The binder lies across a mostly nonpolar loop of its target, rich in aromatic residues and proline, and across the helix that follows. Acidic side chains sit at the far edge of this patch. The target is a nucleotidyltransferase family protein from an Anaerolineae bacterium, and the binder is a 92-residue helical minibinder. Every structure and every outcome described here is computed; none has been measured.

Target sequence: MKTQTNVGLGIADIIGNKRDEVLALANKHGAYNVRVFGSVARNEAMPNSDVDFLVEWDFARISPWGGAGLDIELRELLGRSVDVVTIEDLHPLMRSSVLEEAITL
Starting binder sequence: STLEERIIETKKSKQKNYSAMKNSKDAKEQLKLVPKIKKNIEQLIKYGVISKEDIEEMKKLYKKLQEKLIEKFPELRDEIEKVYDDLLDVLN

Modelled complex:
């Protein structure tokens, strides 16, 4: 049994072996350049923390569902709340810090 | 612009309106965005790019959002029902 107990959880703890499934769902809905930011990216997540995803949309491929479909399917896959945003969705003052901490999946 | 370009622009507009609505903390701001999303959906249906499965899932989403907003702002029930029912009618 491999246990590395930290106060905060990171990508390996929260996403774990589901990385490829996350990327497949993103691609299905037309999202690419999938990154994680926020507490999960900083290894500060609690067991019930939301997962913050930063994505880009390919509007030639985006499903008619768009981001709503991806939100729903990621929540079902990961068993927790998610927040899927683009740079444009972020408050301008937050963009630099989010981009600096974001980790590409 | 070509039909493909118009479809792409409509999808882009819809995603922008959905993101703004999802991130809004203000009931009146959300109610202003729902008619814009309705127009986006009408255009996508007209272009033939929305499946019946998509329609059924969109109904579930917008019914759930309507119910949650009424729960949070019961004093706005009539306005919320009117605005969301107009969108839901497009999906029937």
């Amino acid at each position: 049994m491999k246990t590395q107990t930290n106060v905060g959880l990171g990508i390996a703890d929260i996403i774990g072996n589901k990385r490829d499934e996350v990327l497949a769902l993103a691609n299905k809905h037309g999202a690419y350049n999938v990154r994680v930011f926020g507490s999960v990216a900083r290894n500060e997540a609690m067991p019930n923390s939301d997962v913050d995803f930063l994505v880009e949309w390919d509007f030639a491929r985006i499903s008619p569902w768009g981001g709503a479909g991806l939100d729903i399917e990621l929540r079902e896959l990961l068993g927790r709340s998610v927040d899927v945003v683009t740079i444009e969705d972020l408050h301008p003052l937050m963009r630099s810090s989010v981009l600096e901490e974001a980790i590409t999946l | 612009s070509t039909l493909e370009e118009r479809i792409i622009e409509t999808k882009k507009s819809k995603q922008k309106n959905y993101s703004a609505m999802k991130n809004s903390k203000d009931a009146k701001e959300q109610l202003k965005l729902v008619p814009k999303i309705k127009k986006n959906i009408e255009q996508l249906i007209k272009y033939g790019v929305i499946s019946k499965e998509d329609i059924e899932e969109m109904k579930k989403l917008y019914k759930k959002l309507q119910e949650k907003l009424i729960e949070k702002f019961p004093e706005l029930r009539d306005e919320i029902e009117k605005v969301y029912d107009d969108l839901l009618d497009v999906l029937n």

In the starting model, helix 1 of the binder does much of the work. Its Ile8, Lys12 and Gln15 lie against the target's Phe59, and Lys11 covers the target's Ile62 while hydrogen-bonding to that residue's backbone. Binder Tyr18 hydrogen-bonds to the target's Asp71, and binder Lys22 forms a salt bridge with the same aspartate. From helix 3, binder Glu57 and Met58 touch the target's Trp65 and Pro64. This design is the first baseline.

The first step makes the mutations K11Y/K16V, both in helix 1. The modelled interface deteriorates badly, and the baseline stays. Lys11 had covered the target's Ile62 and bonded to its backbone, whereas Lys16 had no steady contact. With the pair changed, the binder no longer settles into a trustworthy position, so the new contacts cannot be read. Loss of the lysine's charge and reach may contribute.

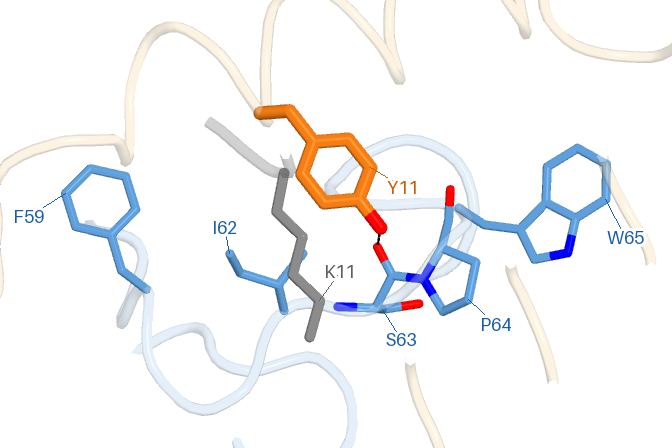
K11Y, with the old side chain gray, the new one orange and the target's residues, including Phe59, Ile62 and Trp65, blue. Throughout, dashed lines are the polar contacts of just the one model drawn; only those that persist from model to model count as bonds in the text.

The next step combines Q15E in helix 1 with L61I in helix 3. This variant is predicted to bind better and becomes the baseline. Glu15 keeps the hydrogen bond to the backbone of the target's Gly67 but gives up contact with Trp57. Leu61 had only grazed the target's Ala68; Ile61 reaches Trp65, Ala68, Gly69 and Ile72. That wider nonpolar contact probably helps, though the two mutations are not separated.

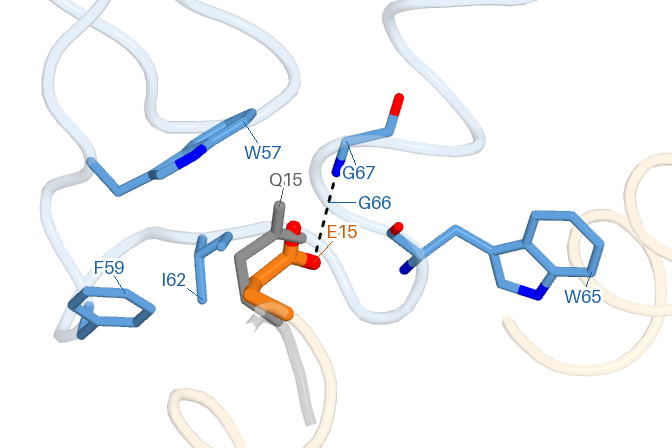
Q15E beside the target's Trp57, Phe59, Ile62 and Gly67.

D54V/I61Y changes two helix 3 positions. It underperforms the baseline in silico and is dropped. Val54 moves from the target's Pro64 to Trp65, while Tyr61 still touches Trp65, Ala68 and Ile72 but loses Gly69. Elsewhere, binder Tyr18 and Met58 lose packing contacts. The bulkier tyrosine may fit less well at position 61, yet the pairing leaves this open.

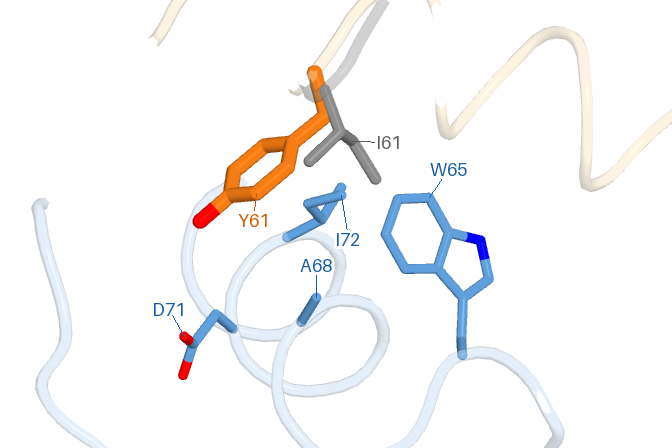
I61Y near the target's Trp65, Ala68, Asp71 and Ile72, with the old binder laid onto the new pose.

K11S/Y62L returns to position 11 and adds a helix 3 mutation. The variant is predicted to bind more weakly, and the baseline is kept. Ser11 merely grazes the target's Phe59 and Ile62, where Lys11 had covered Ile62. Leu62 gains contact with the target's Trp65, but this does not rescue the pair. The short serine is probably too small to replace lysine's reach.

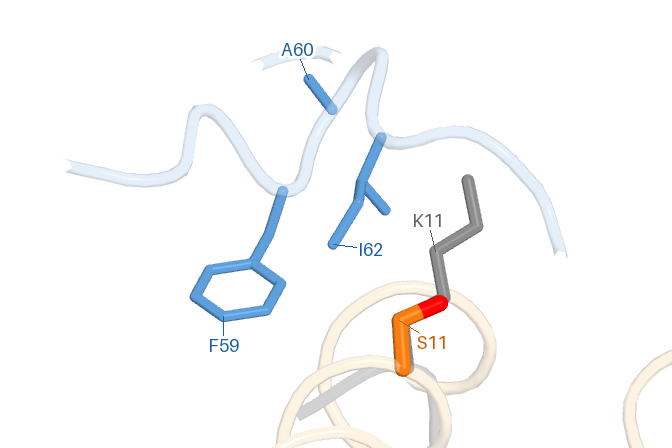
K11S beside the target's Phe59, Ala60 and Ile62.

With E15Q/I61V, position 15 goes back to its starting residue and position 61 becomes smaller. The predicted effect is negative, so neither mutation is carried forward. Gln15 regains the target's Trp57 and retains the bond to Gly67's backbone, but Val61 loses Gly69 and Ile72. Less nonpolar surface at position 61 is a plausible cause, while the contacts of Gln15 alone show no clear penalty.

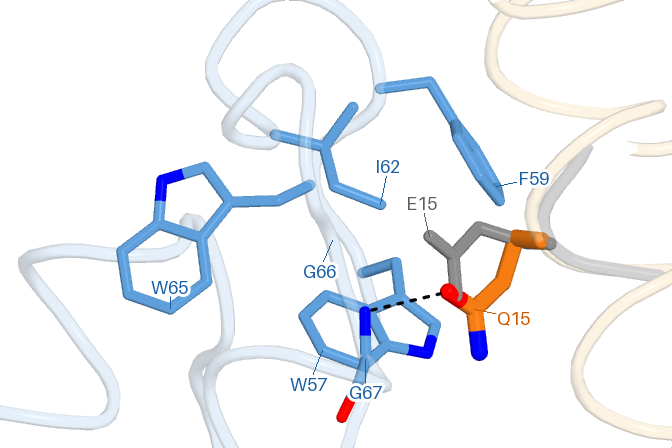
E15Q beside the target's Trp57, Phe59, Ile62 and Gly67.

M58Y/K59Y places two neighbouring tyrosines in helix 3. The pair is predicted to bind worse than the baseline, which stands. Tyr58 keeps Met58's contacts with the target's Pro64 and Trp65 and adds a hydrogen bond to Pro64's backbone; position 59 has no steady contact before or after. Meanwhile binder Tyr18, Ile61 and Lys64 each lose a packing contact, so a local gain may come at the expense of the wider fit.

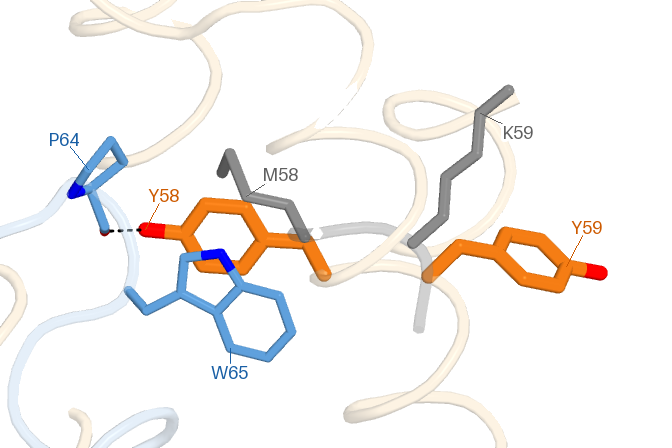
M58Y and K59Y near the target's Pro64 and Trp65.

K11L/S19N alters two helix 1 residues. The modelled interface again deteriorates by a large margin, and the baseline is unchanged. Lys11 had covered the target's Ile62, and Ser19 had hydrogen-bonded to its Asp89. The model gives no dependable placement for the variant, so neither replacement's contacts can be judged. Leucine is nonpolar but lacks lysine's charge, which may matter here.

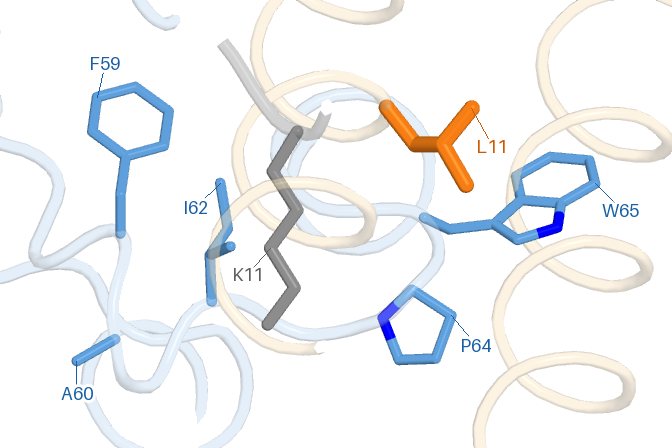
K11L near the target's Phe59, Ile62 and Trp65, with the variant laid onto the earlier design's pose.

I41T/K68L pairs a helix 2 mutation with one in helix 3. It outperforms the baseline in silico and replaces it. Position 41 has no steady contact with either residue. Lys68 had sat close to the target's Arg75, also positively charged, and Leu68 just brushes that arginine. Relief of the repulsion is a likely benefit, even though binder Lys64 loses its salt bridge with the target's Glu76.

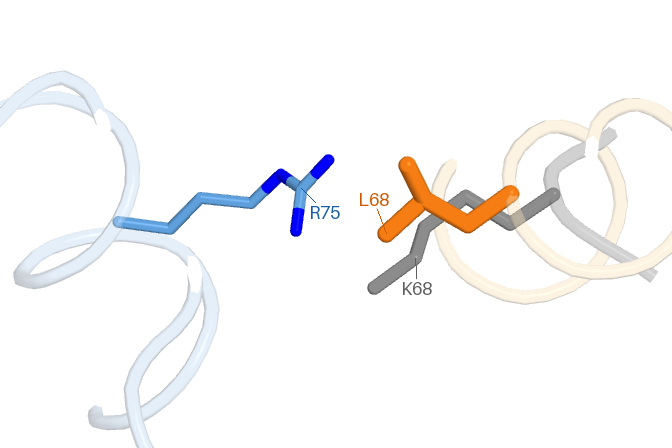
K68L beside the target's Arg75.

K12R/N23R brings two arginines into helix 1. The predicted effect is essentially neutral, and the baseline remains. Arg12 rests on the target's Phe59 just as Lys12 did. Arg23 forms a salt bridge with the target's Asp83, which Asn23 had hardly reached, but binder Met58 loses its contact with Pro64. The gain and the loss may offset each other.

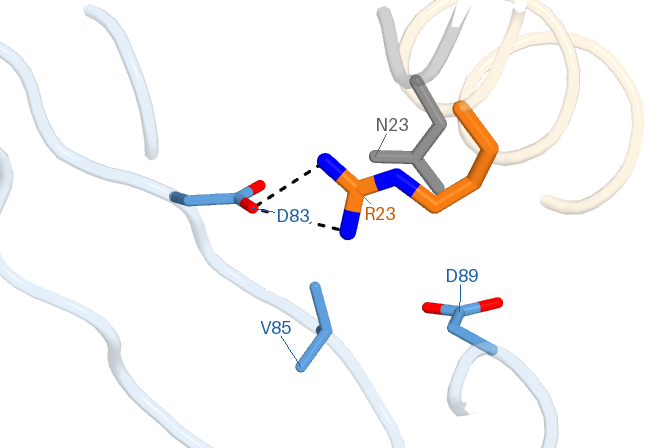
N23R near the target's Asp83, Val85 and Asp89.

Y18F/E57K changes one residue in helix 1 and one in helix 3. The variant is predicted to bind much worse and is rejected. Tyr18 had packed on the target's Gly67, Ala68 and Asp71 and hydrogen-bonded to Asp71. Phe18, which has no hydroxyl to make that bond, ends up against Ser63 and Pro64 instead. Lys57 leaves Trp65 for Ala68 and a salt bridge with Asp71, so the arrangement changes on both helices.

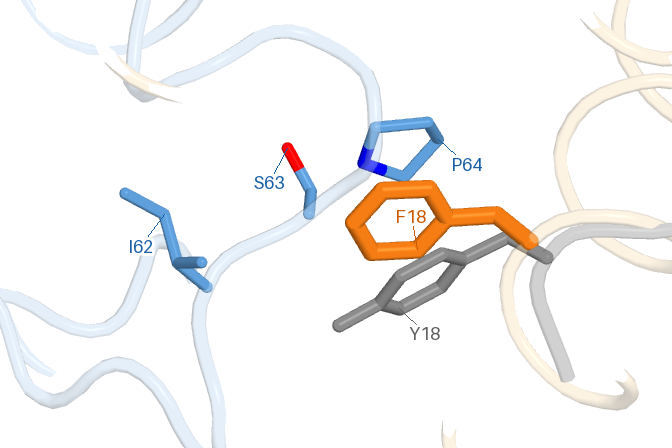
Y18F near the target's Ile62, Ser63 and Pro64, with the old binder laid onto the new pose.

E15Q/M21L tests glutamine at position 15 again, now with a different partner. The modelled interface deteriorates, and Glu15 stays in the baseline. Gln15 touches the target's Trp57 and keeps the bond to Gly67's backbone but loses packing on Ile62 and Gly66. Position 21 makes no steady contact either way. These modest exchanges do not clearly explain the result.

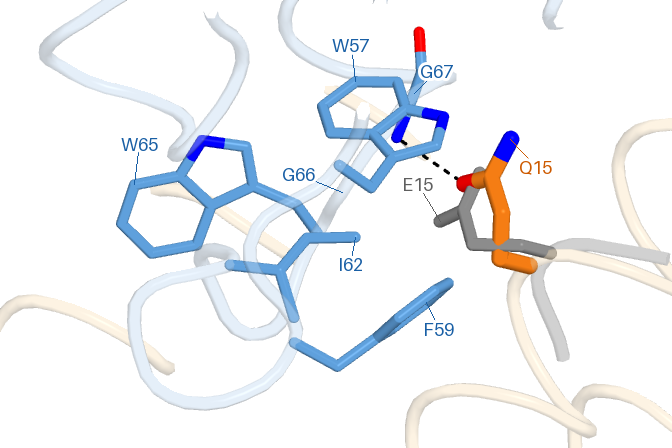
E15Q, in the later baseline, beside the target's Trp57, Phe59, Ile62 and Gly66.

K12H/L68A takes one residue from helix 1 and one from helix 3. It is predicted to bind more weakly, leaving the baseline in place. His12 still packs on the target's Phe59, while Ala68 loses even the slight touch on Arg75. Binder Lys22 also loses its salt bridge with the target's Asp83, which may account for part of the decline.

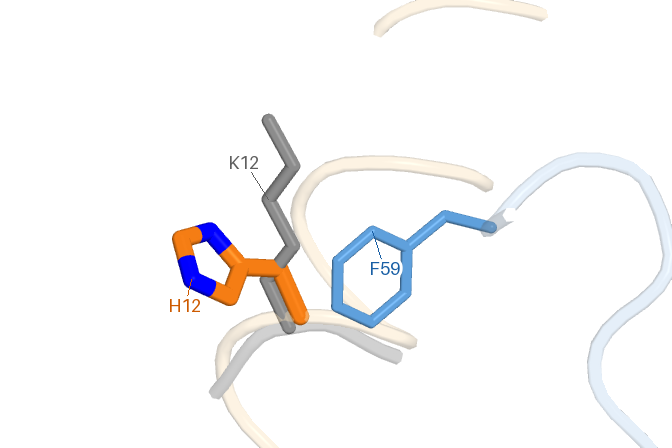
K12H beside the target's Phe59.

K64E/L68E puts two acidic residues on helix 3. This pair underperforms in silico, and the baseline holds. Both glutamates form salt bridges with the target's Arg75, and Glu64 keeps its packing on Ile72. However, Glu64 also sits close to the target's Glu76, where like charges should repel. That may offset some of the new attraction.

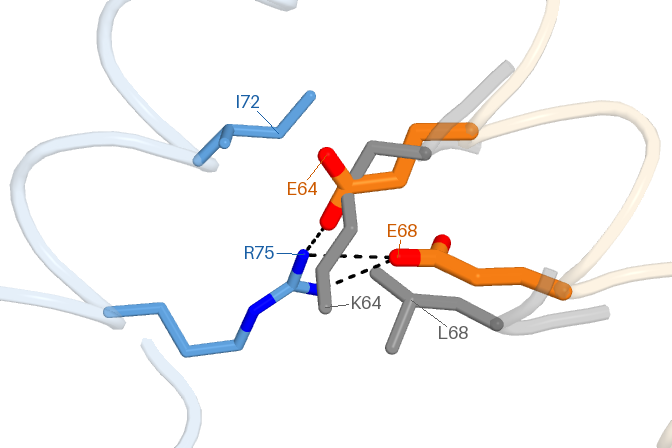
K64E and L68E near the target's Ile72 and Arg75.

K14T/N23R joins a new helix 1 mutation to the arginine seen earlier. The variant is predicted to bind more tightly and becomes the baseline. Lys14's hydrogen bond to the backbone of the target's Pro64 gives way to packing of Thr14 on Trp65. Arg23 now forms salt bridges with both Asp83 and Asp89. The added charge pairing probably contributes, but N23R gave no gain alongside K12R, so the share of each mutation is unknown.

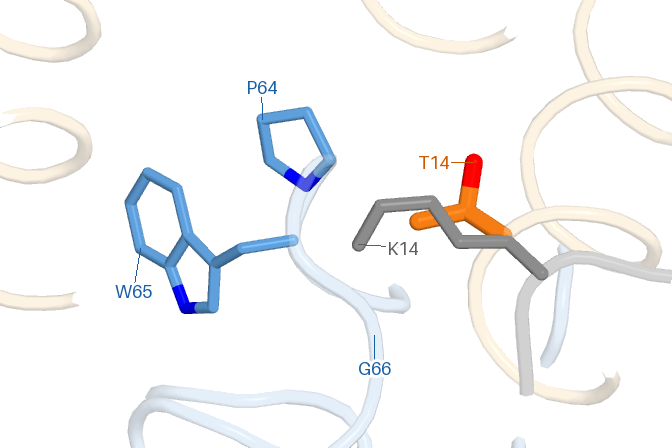
K14T near the target's Pro64, Trp65 and Gly66.

Y18I/Y62L removes a tyrosine from each of helices 1 and 3. The predicted effect is negative, and the baseline is retained. Ile18 packs on the target's Trp65 and Ala68 but loses Gly67 and both contacts with Asp71, including the hydrogen bond. Position 62 still only skims Trp65. An isoleucine side chain cannot replace the tyrosine's polar contact, a likely part of the loss.

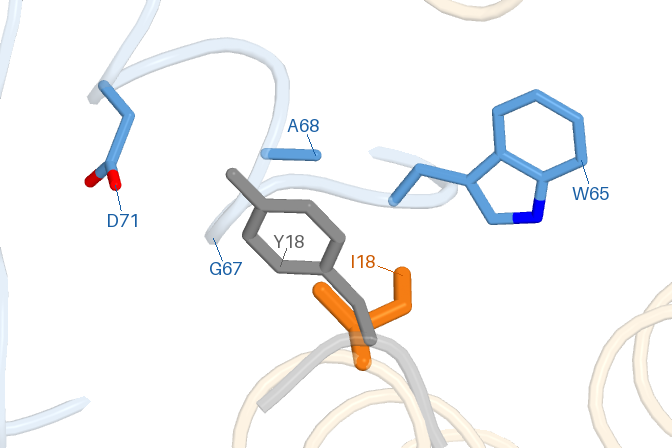
Y18I beside the target's Trp65, Gly67, Ala68 and Asp71.

T14F/L87F introduces phenylalanine in helices 1 and 4. The modelled interface deteriorates sharply, so Thr14 and Leu87 remain. Phe14 packs on the target's Trp65 as Thr14 did, and position 87 has no steady contact in either case. Binder Ile61 loses the target's Ile72, but the listed contacts alone do not explain so large a drop.

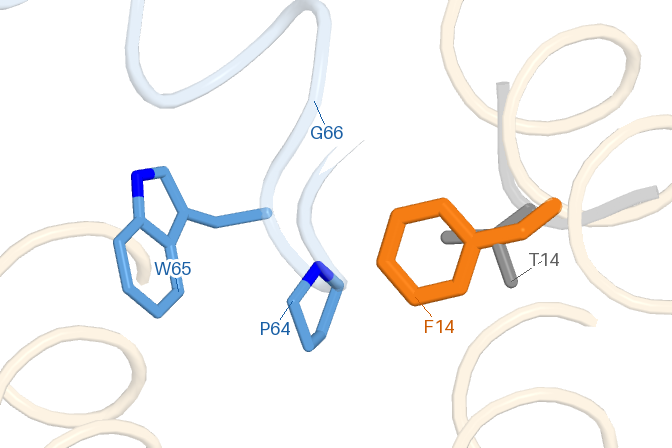
T14F near the target's Pro64, Trp65 and Gly66.

The best design overall is therefore the one reached with K14T/N23R, which also carries Q15E, L61I, I41T and K68L. It is predicted to bind far better than the starting binder.

Final binder sequence: STLEERIIETKKSTEKNYSAMKRSKDAKEQLKLVPKIKKNTEQLIKYGVISKEDIEEMKKIYKKLQELLIEKFPELRDEIEKVYDDLLDVLN

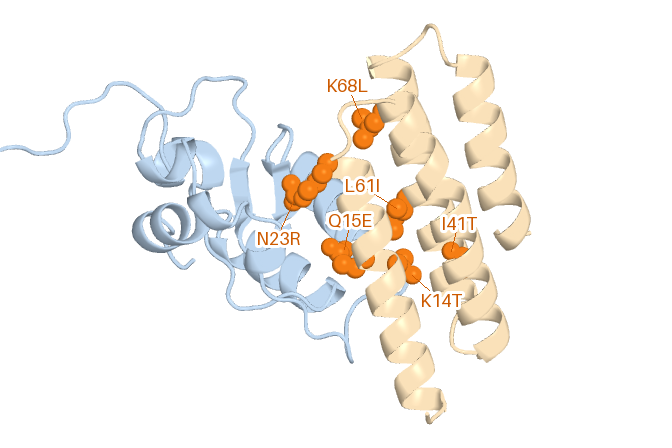
The whole final complex, with the target pale blue, the binder pale orange and the side chains that differ from the start shown as orange spheres.

The predictions favor a binder that lays helix 1 along the target's Phe59, Ile62 and Gly67 and sets helix 3 against Trp65 and Ile72. At position 11, a long, positively charged lysine is favored: tyrosine, serine and leucine all fared worse, each with a partner mutation. Tyrosine suits position 18, where it combines packing with a hydrogen bond to Asp71; phenylalanine and isoleucine both lost that bond and ranked lower, again in pairs. Glutamate is preferred to glutamine at position 15, for reasons the contacts leave unclear. Position 61 appears to want isoleucine, with valine and tyrosine both in losing pairs.

Near the target's acidic Asp71, Asp83 and Asp89, positive side chains such as Lys22 and Arg23 make sensible partners, although arginine at position 23 helped in only one of its two pairings. Close to Arg75, leucine at position 68 is favored over lysine, and neither alanine nor glutamate improved on it in combination. Threonine serves position 14 better than phenylalanine in the pairs tried. What to avoid, on this evidence, is placing like charges together, giving up the polar contact at Tyr18, or assuming that one added bond or a larger aromatic ring will improve the whole interface.